# Nanobody design against ribosomal protein bS20

The target is bS20, a protein of the bacterial small ribosomal subunit, here from the Terrabacteria group. The site is a mostly helical surface where a leucine and several alanines lie among charged and polar residues.

Target sequence: MANSKSAEKRIRVSERRRQRNRPFRSSARTLVKKAELAITAGDQGAAEEAVLTATRTLDRVASKGIIHRNNAARRKSRLMKKFNALDVSSVSSSAQA

Starting nanobody (VHH) sequence: QVQLQESGGGLVQAGGSLRLSCAGSGRLDDSYTVAWFRQAPGKEREFVSSILLKGDITVYRDSVKGRFTIARDNAANAVYLQMNSLKPEDTAVYYCAATKGFGEYKYWGQGTQVTVSS

A model of the two together, with the target as the first chain:
Amino acid sequence: MANSKSAEKRIRVSERRRQRNRPFRSSARTLVKKAELAITAGDQGAAEEAVLTATRTLDRVASKGIIHRNNAARRKSRLMKKFNALDVSSVSSSAQA
Amino acid sequence: QVQLQESGGGLVQAGGSLRLSCAGSGRLDDSYTVAWFRQAPGKEREFVSSILLKGDITVYRDSVKGRFTIARDNAANAVYLQMNSLKPEDTAVYYCAATKGFGEYKYWGQGTQVTVSS
């Protein structure tokens, strides 16, 4: 009986925490996808702005404990690799994709 | 393999509006990214706008933000570009392009002419 009530309490607390953090995780995911989309478009200005916004948001949500630091670092690293490929080949990526 | 067909181009006065449509012969499901590019005579082709169909995530070139809207037309298996407050500098051949995932756009339409007179 007591174990059942403790399990129900943990489920309720976990769900409340998940609900609270959902807007921050969703925003970070959307901004990363937007940055990836901008890089694919080949527009240097849009890509740079979107990448900066995405990386700042990943750092913020990691500092708040909403996502793990390793997760944030991995996503930033993959995003920067794609952006640097655009930067190195700016002429070839300019709208020709 | 998807074939893309642009429509909706034409001649319009500055300040006017046009709506371009990009229809797919095959289904444009959520796995696609669709983009509009344009090329004016003597200039390089340039990005205008794109949409990732999963989640309708959009990107715009700075010079068209607030004037152009890219969106999915759920009923028509198409993506449209609503162009408002048109300027002579928007005159170009507009191309629709699509790809699955990220990287090189594999599928291209033939282009549609947009001419904005002053």

All structures and effects on binding come from computation, not measurement. Numbering is sequential along each chain and follows no antibody scheme. Each variant is made from, and compared with, the best design so far, called the parent.

At the start, the binder's Thr33, Ser50, Leu52, Val59 and Phe102 gather around the target's Leu37. The framework also takes part: Phe47 meets target Ala41 and Asp43, and Lys65 pairs with target Glu49.

1. Valine in place of Leu52 (CDR2), with tyrosine in place of both Phe102 and Gly103 (CDR3), gives weaker predicted binding. In the parent, Leu52 lies against target Lys33 and Leu37, Phe102 meets Glu36 and Leu37, and Gly103 grazes Thr40. The variant cannot be placed reliably, so its contacts are unknown.

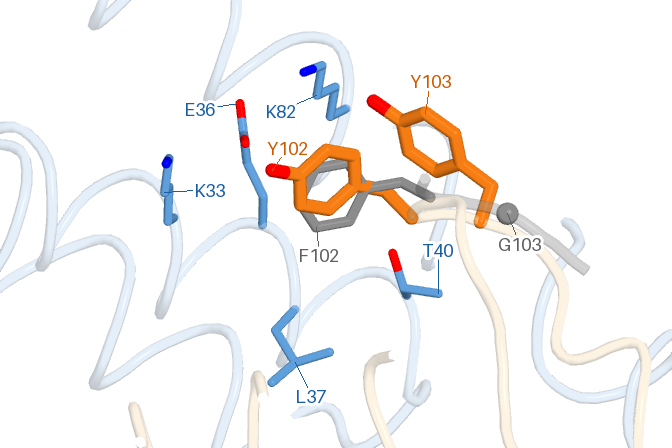
Tyrosine in place of Phe102 and Gly103, with old side chains gray, new ones orange, and target Lys33, Glu36, Leu37 and Thr40 blue. The close-ups each come from a single predicted structure, whose polar contacts are dashed; the text follows the consensus of the predictions, so the two can differ.

2. With leucine in place of Ser50, serine in place of Thr58 and glutamine in place of Glu104, the nanobody is less likely to bind, by the model. In the parent's CDR2, Ser50 touches target Leu37 and Thr58 makes a backbone hydrogen bond to Lys34; Glu104 in CDR3 has no steady partner. Leucine may crowd Leu37, but there is no dependable pose to show it.

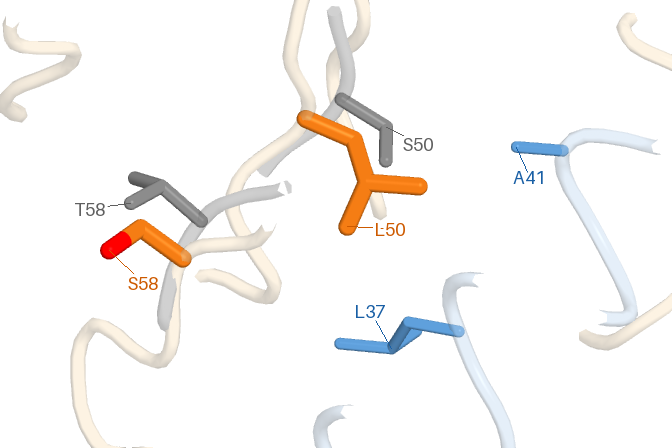
Leucine in place of Ser50 and serine in place of Thr58, with target Leu37 and Ala41.

3. Tryptophan in place of Lys54 (CDR2) makes predicted binding weaker. The lysine has no lasting target contact and the variant's placement is uncertain, so contacts do not explain the loss.

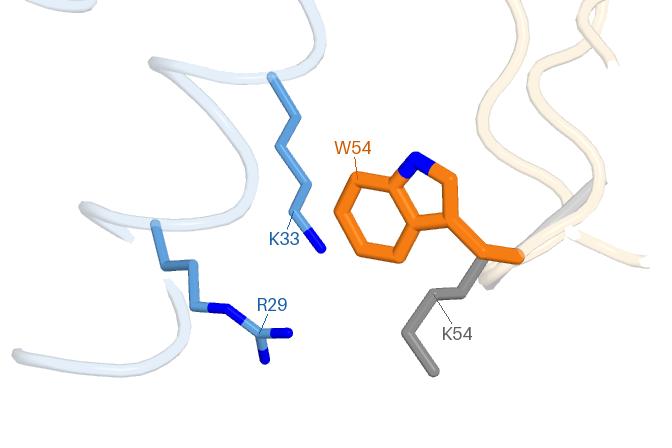
Tryptophan in place of Lys54, overlaid on the parent's pose, with target Arg29 and Lys33.

4. With alanine in place of Thr33 (CDR1), predicted binding is much stronger. Threonine rests against target Leu37, whereas alanine only brushes it, and the binder's Phe102 gains a backbone hydrogen bond to target Thr40. The smaller side chain may let CDR3 settle against the helix. This variant becomes the parent.

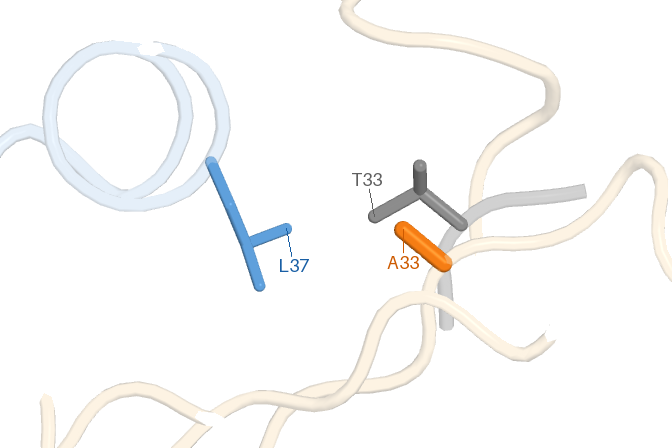
Alanine in place of Thr33, with target Leu37.

5. Tryptophan in place of Leu52 and threonine in place of Ile57 leave the nanobody far less likely to bind, by the model. These CDR2 residues cover target Leu37 and the Lys33–Lys34 pair, respectively, in the parent. No reliable pose emerges; extra bulk at 52 or less hydrocarbon against the lysine stems could be responsible.

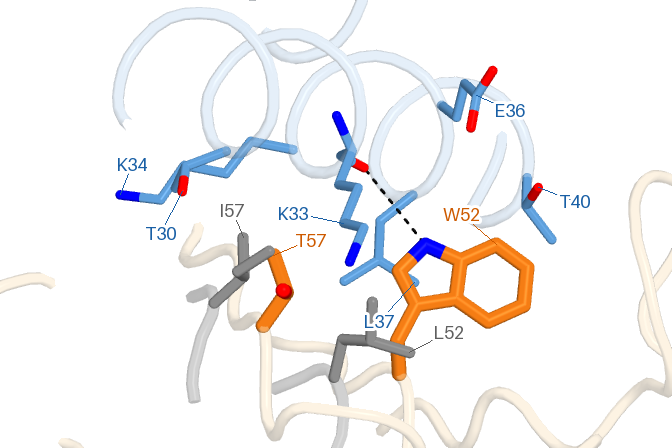
Threonine in place of Ile57 and tryptophan in place of Leu52, with target Lys33, Lys34 and Leu37.

6. This variant has isoleucine in place of Leu52, tryptophan in place of Thr58 and tyrosine in place of Phe102. Predicted binding is much weaker. In the parent, Leu52 and Phe102 both lean on target Leu37, while Thr58 skims Lys34 and Leu37. The fit around Leu37 may be disturbed, though the new arrangement is unresolved.

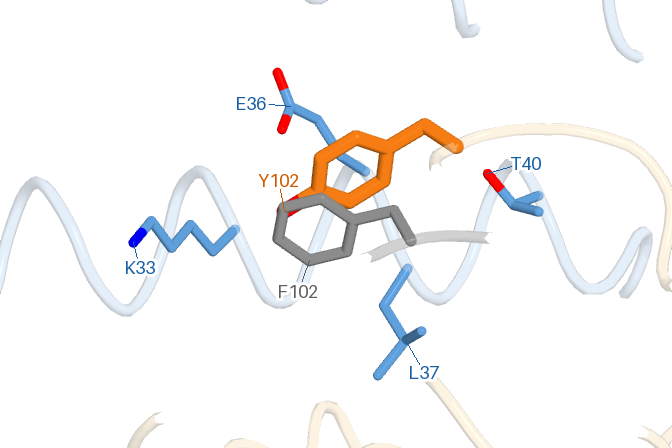
Tyrosine in place of Phe102, with target Lys33, Glu36, Leu37 and Thr40.

7. Leucine in place of both Ala33 and Ile57 gives far weaker predicted binding. The parent's Ala33 lightly touches target Leu37, and its Ile57 lies along Lys33 and Lys34. A need for a small residue at binder position 33 would agree with variant 4, but the pose is uncertain and either substitution could matter.

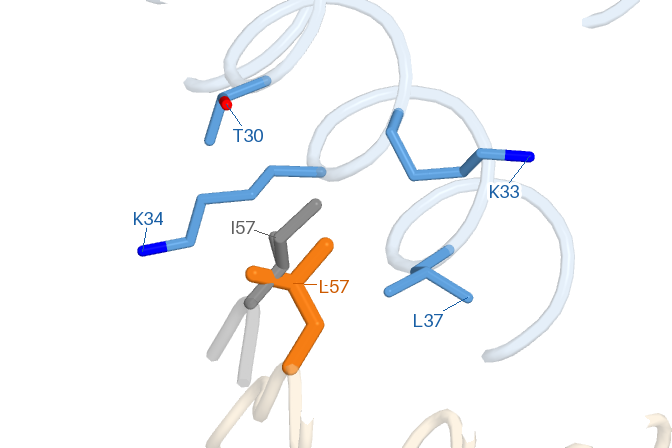
Leucine in place of Ile57, with target Thr30, Lys33, Lys34 and Leu37.

8. With glycine in place of Asp56 (CDR2) and arginine in place of Gly103 (CDR3), the nanobody is more likely to bind, by the model. Before and after, position 56 has no steady contact and 103 only grazes target Thr40. The binder's Phe102 now also reaches target Lys33, suggesting an indirect effect on the loops. Both substitutions are carried forward.

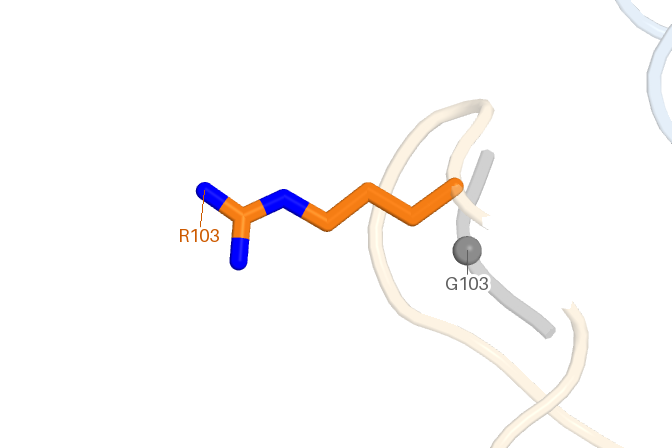
Arginine in place of Gly103, with no target residue near enough to draw.

9. Asparagine in place of Tyr105 (CDR3) makes predicted binding much weaker. The tyrosine rests on target Thr40, and the variant has no trustworthy placement. A short, polar amide probably cannot replace the ring's broad packing surface.

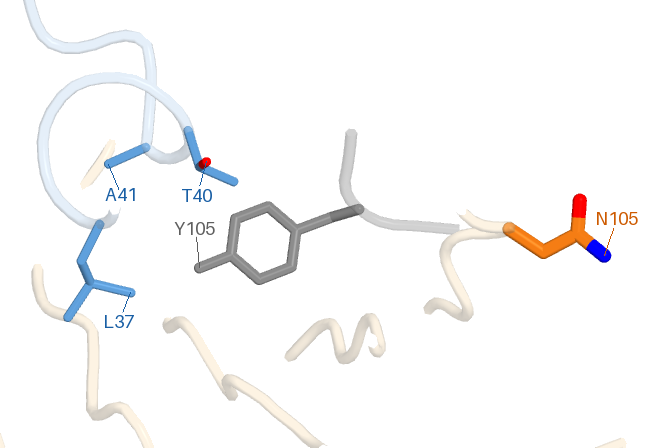
Asparagine in place of Tyr105, overlaid on the parent's pose, with target Leu37, Thr40 and Ala41.

10. This variant has glutamate in place of Lys54, arginine in place of Lys100 and phenylalanine in place of Tyr105. Predicted binding is stronger. Glu54 forms a new salt bridge with target Lys33, Phe105 keeps the ring contact with Thr40, and position 100 in CDR3 still has no steady partner. The charge pairing is a plausible cause, though it is not tested alone. All three pass into the new parent.

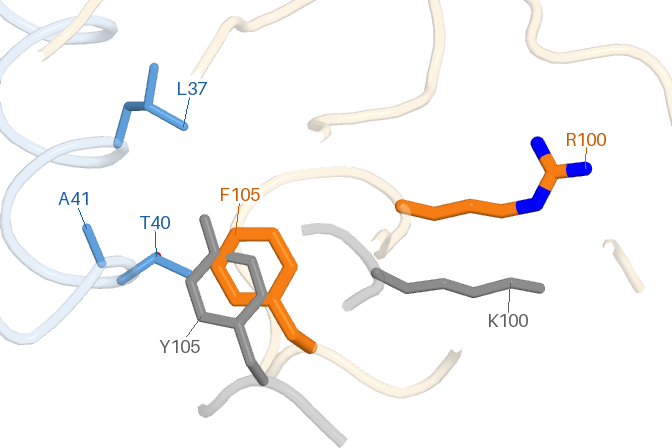
Phenylalanine in place of Tyr105 and arginine in place of Lys100, with target Leu37, Thr40 and Ala41.

11. Tyrosine in place of Leu52, leucine in place of Val59 and threonine in place of Phe102 make the nanobody much less likely to bind, by the model. Tyr52 still meets target Lys33, Thr102 keeps the old partners and adds a hydrogen bond to Glu36, and the binder's Phe37 and Phe105 reach target Ala41. In CDR2, however, Leu59 trades target Leu37 for Ala46. Poorer cover of Leu37 may outweigh the added contacts.

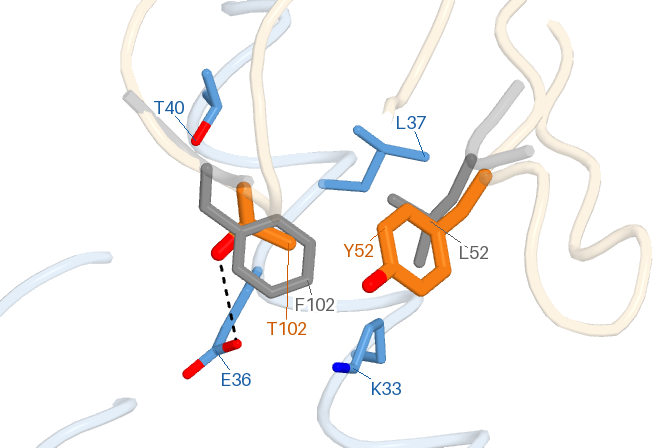
Threonine in place of Phe102 and tyrosine in place of Leu52, with target Lys33, Glu36, Leu37 and Thr40.

12. With lysine in place of Ser50 and leucine in place of Ile57, predicted binding is far weaker. The parent's Ser50 adjoins target Leu37, and its Ile57 spans Thr30, Lys33 and Lys34. A long, charged side chain probably suits Leu37 poorly, but the pose is unsettled and the change at 57 may contribute.

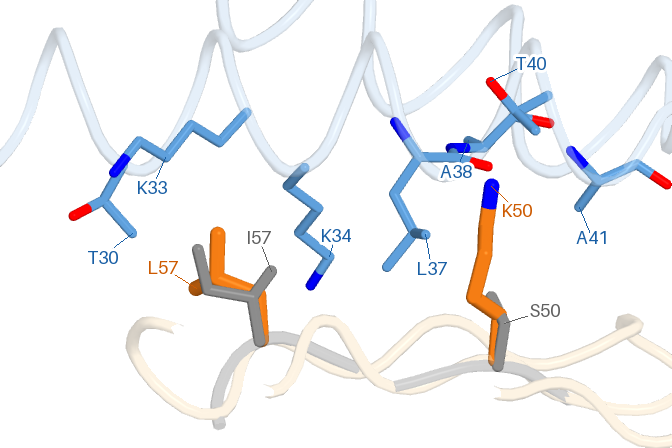
Leucine in place of Ile57 and lysine in place of Ser50, overlaid on the parent's pose, with target Thr30, Lys33, Lys34 and Leu37.

13. Phenylalanine in place of Ile57, serine in place of Thr58 and histidine in place of Phe102 give much weaker predicted binding. The parent's Thr58 only brushes target Lys34, but Ile57 and Phe102 together cover the helix face from Thr30 to Thr40. Altering their shape or polarity may spoil that fit; the new contacts cannot be assigned.

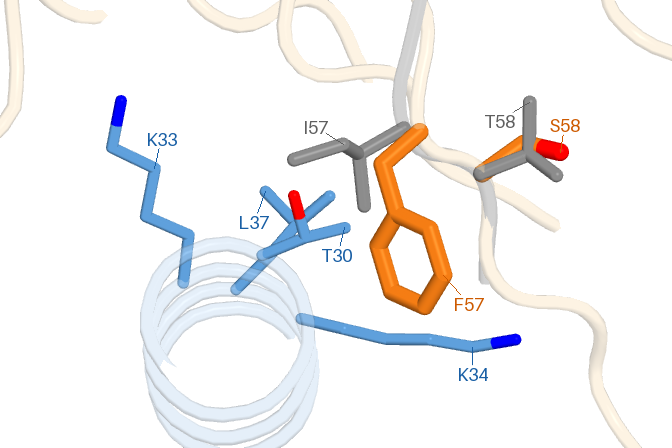
Phenylalanine in place of Ile57 and serine in place of Thr58, overlaid on the parent's pose, with target Thr30, Lys33, Lys34 and Leu37.

14. With leucine in place of Phe105, the nanobody is far less likely to bind, by the model. Leucine hardly reaches target Thr40, and renewed contact between the binder's Leu52 and target Leu37 does not compensate. Together with variant 9, this suggests that position 105 needs a ring, and that hydrophobicity alone is not enough.

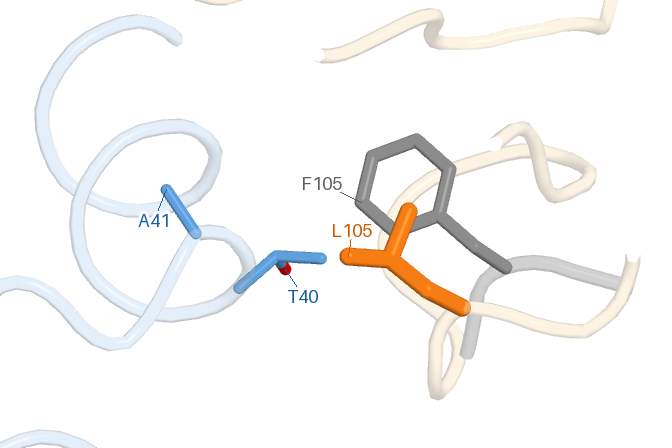
Leucine in place of Phe105, with target Thr40 and Ala41.

15. Aspartate in place of Arg103 leaves predicted binding about the same. Either residue merely skims target Thr40, so charge here seems to matter little. The parent keeps its arginine.

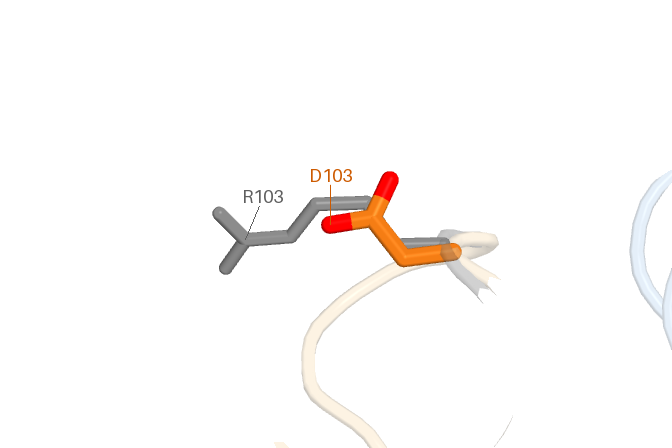
Aspartate in place of Arg103, with no target residue near enough to draw.

16. Threonine in place of Ile51 and arginine in place of Leu52, both in CDR2, make predicted binding much weaker. In the parent, Ile51 grazes target Leu37 and Leu52 lies against Lys33. Arginine might repel that lysine, though no reliable pose confirms this.

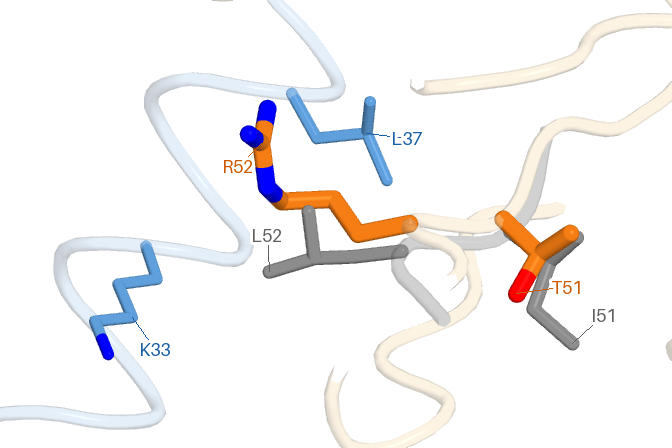
Arginine in place of Leu52 and threonine in place of Ile51, with target Lys33 and Leu37.

The best design overall is variant 10, which differs from the start by carrying Ala33, Glu54, Gly56, Arg100, Arg103 and Phe105. Its predicted binding is much stronger than the starting nanobody's, and its interface is modelled with moderate confidence.

Final sequence: QVQLQESGGGLVQAGGSLRLSCAGSGRLDDSYAVAWFRQAPGKEREFVSSILLEGGITVYRDSVKGRFTIARDNAANAVYLQMNSLKPEDTAVYYCAATRGFREFKYWGQGTQVTVSS

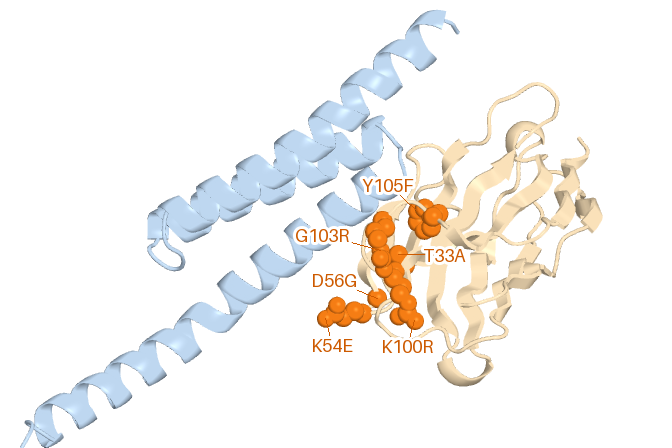
The final complex, with the target pale blue, the binder pale orange and side chains that differ from the start as orange spheres.

Against this target, the predictions favor a close, largely nonpolar fit around Leu37, supplied by the binder's Val59, Phe102 and small Ser50, with alanine leaving room at position 33. They favor an aromatic ring at 105 against target Thr40, which also shares a backbone hydrogen bond with Phe102. The binder's aliphatic Leu52 and Ile57 lie along target Lys33, with Ile57 also covering Thr30 and Lys34.

Around this core, the preferred model pairs binder Glu54 with target Lys33, and framework Arg61 and Lys65 with target Asp43 and Glu49, although binder Asp62 remains near the like-charged Glu49. Position 103 accepts either charge. The predictions argue against losing the ring at 105 and, less certainly, against enlarging 33 or 50 or replacing Leu52, Ile57, Val59 or Phe102, since those substitutions appear only in combination.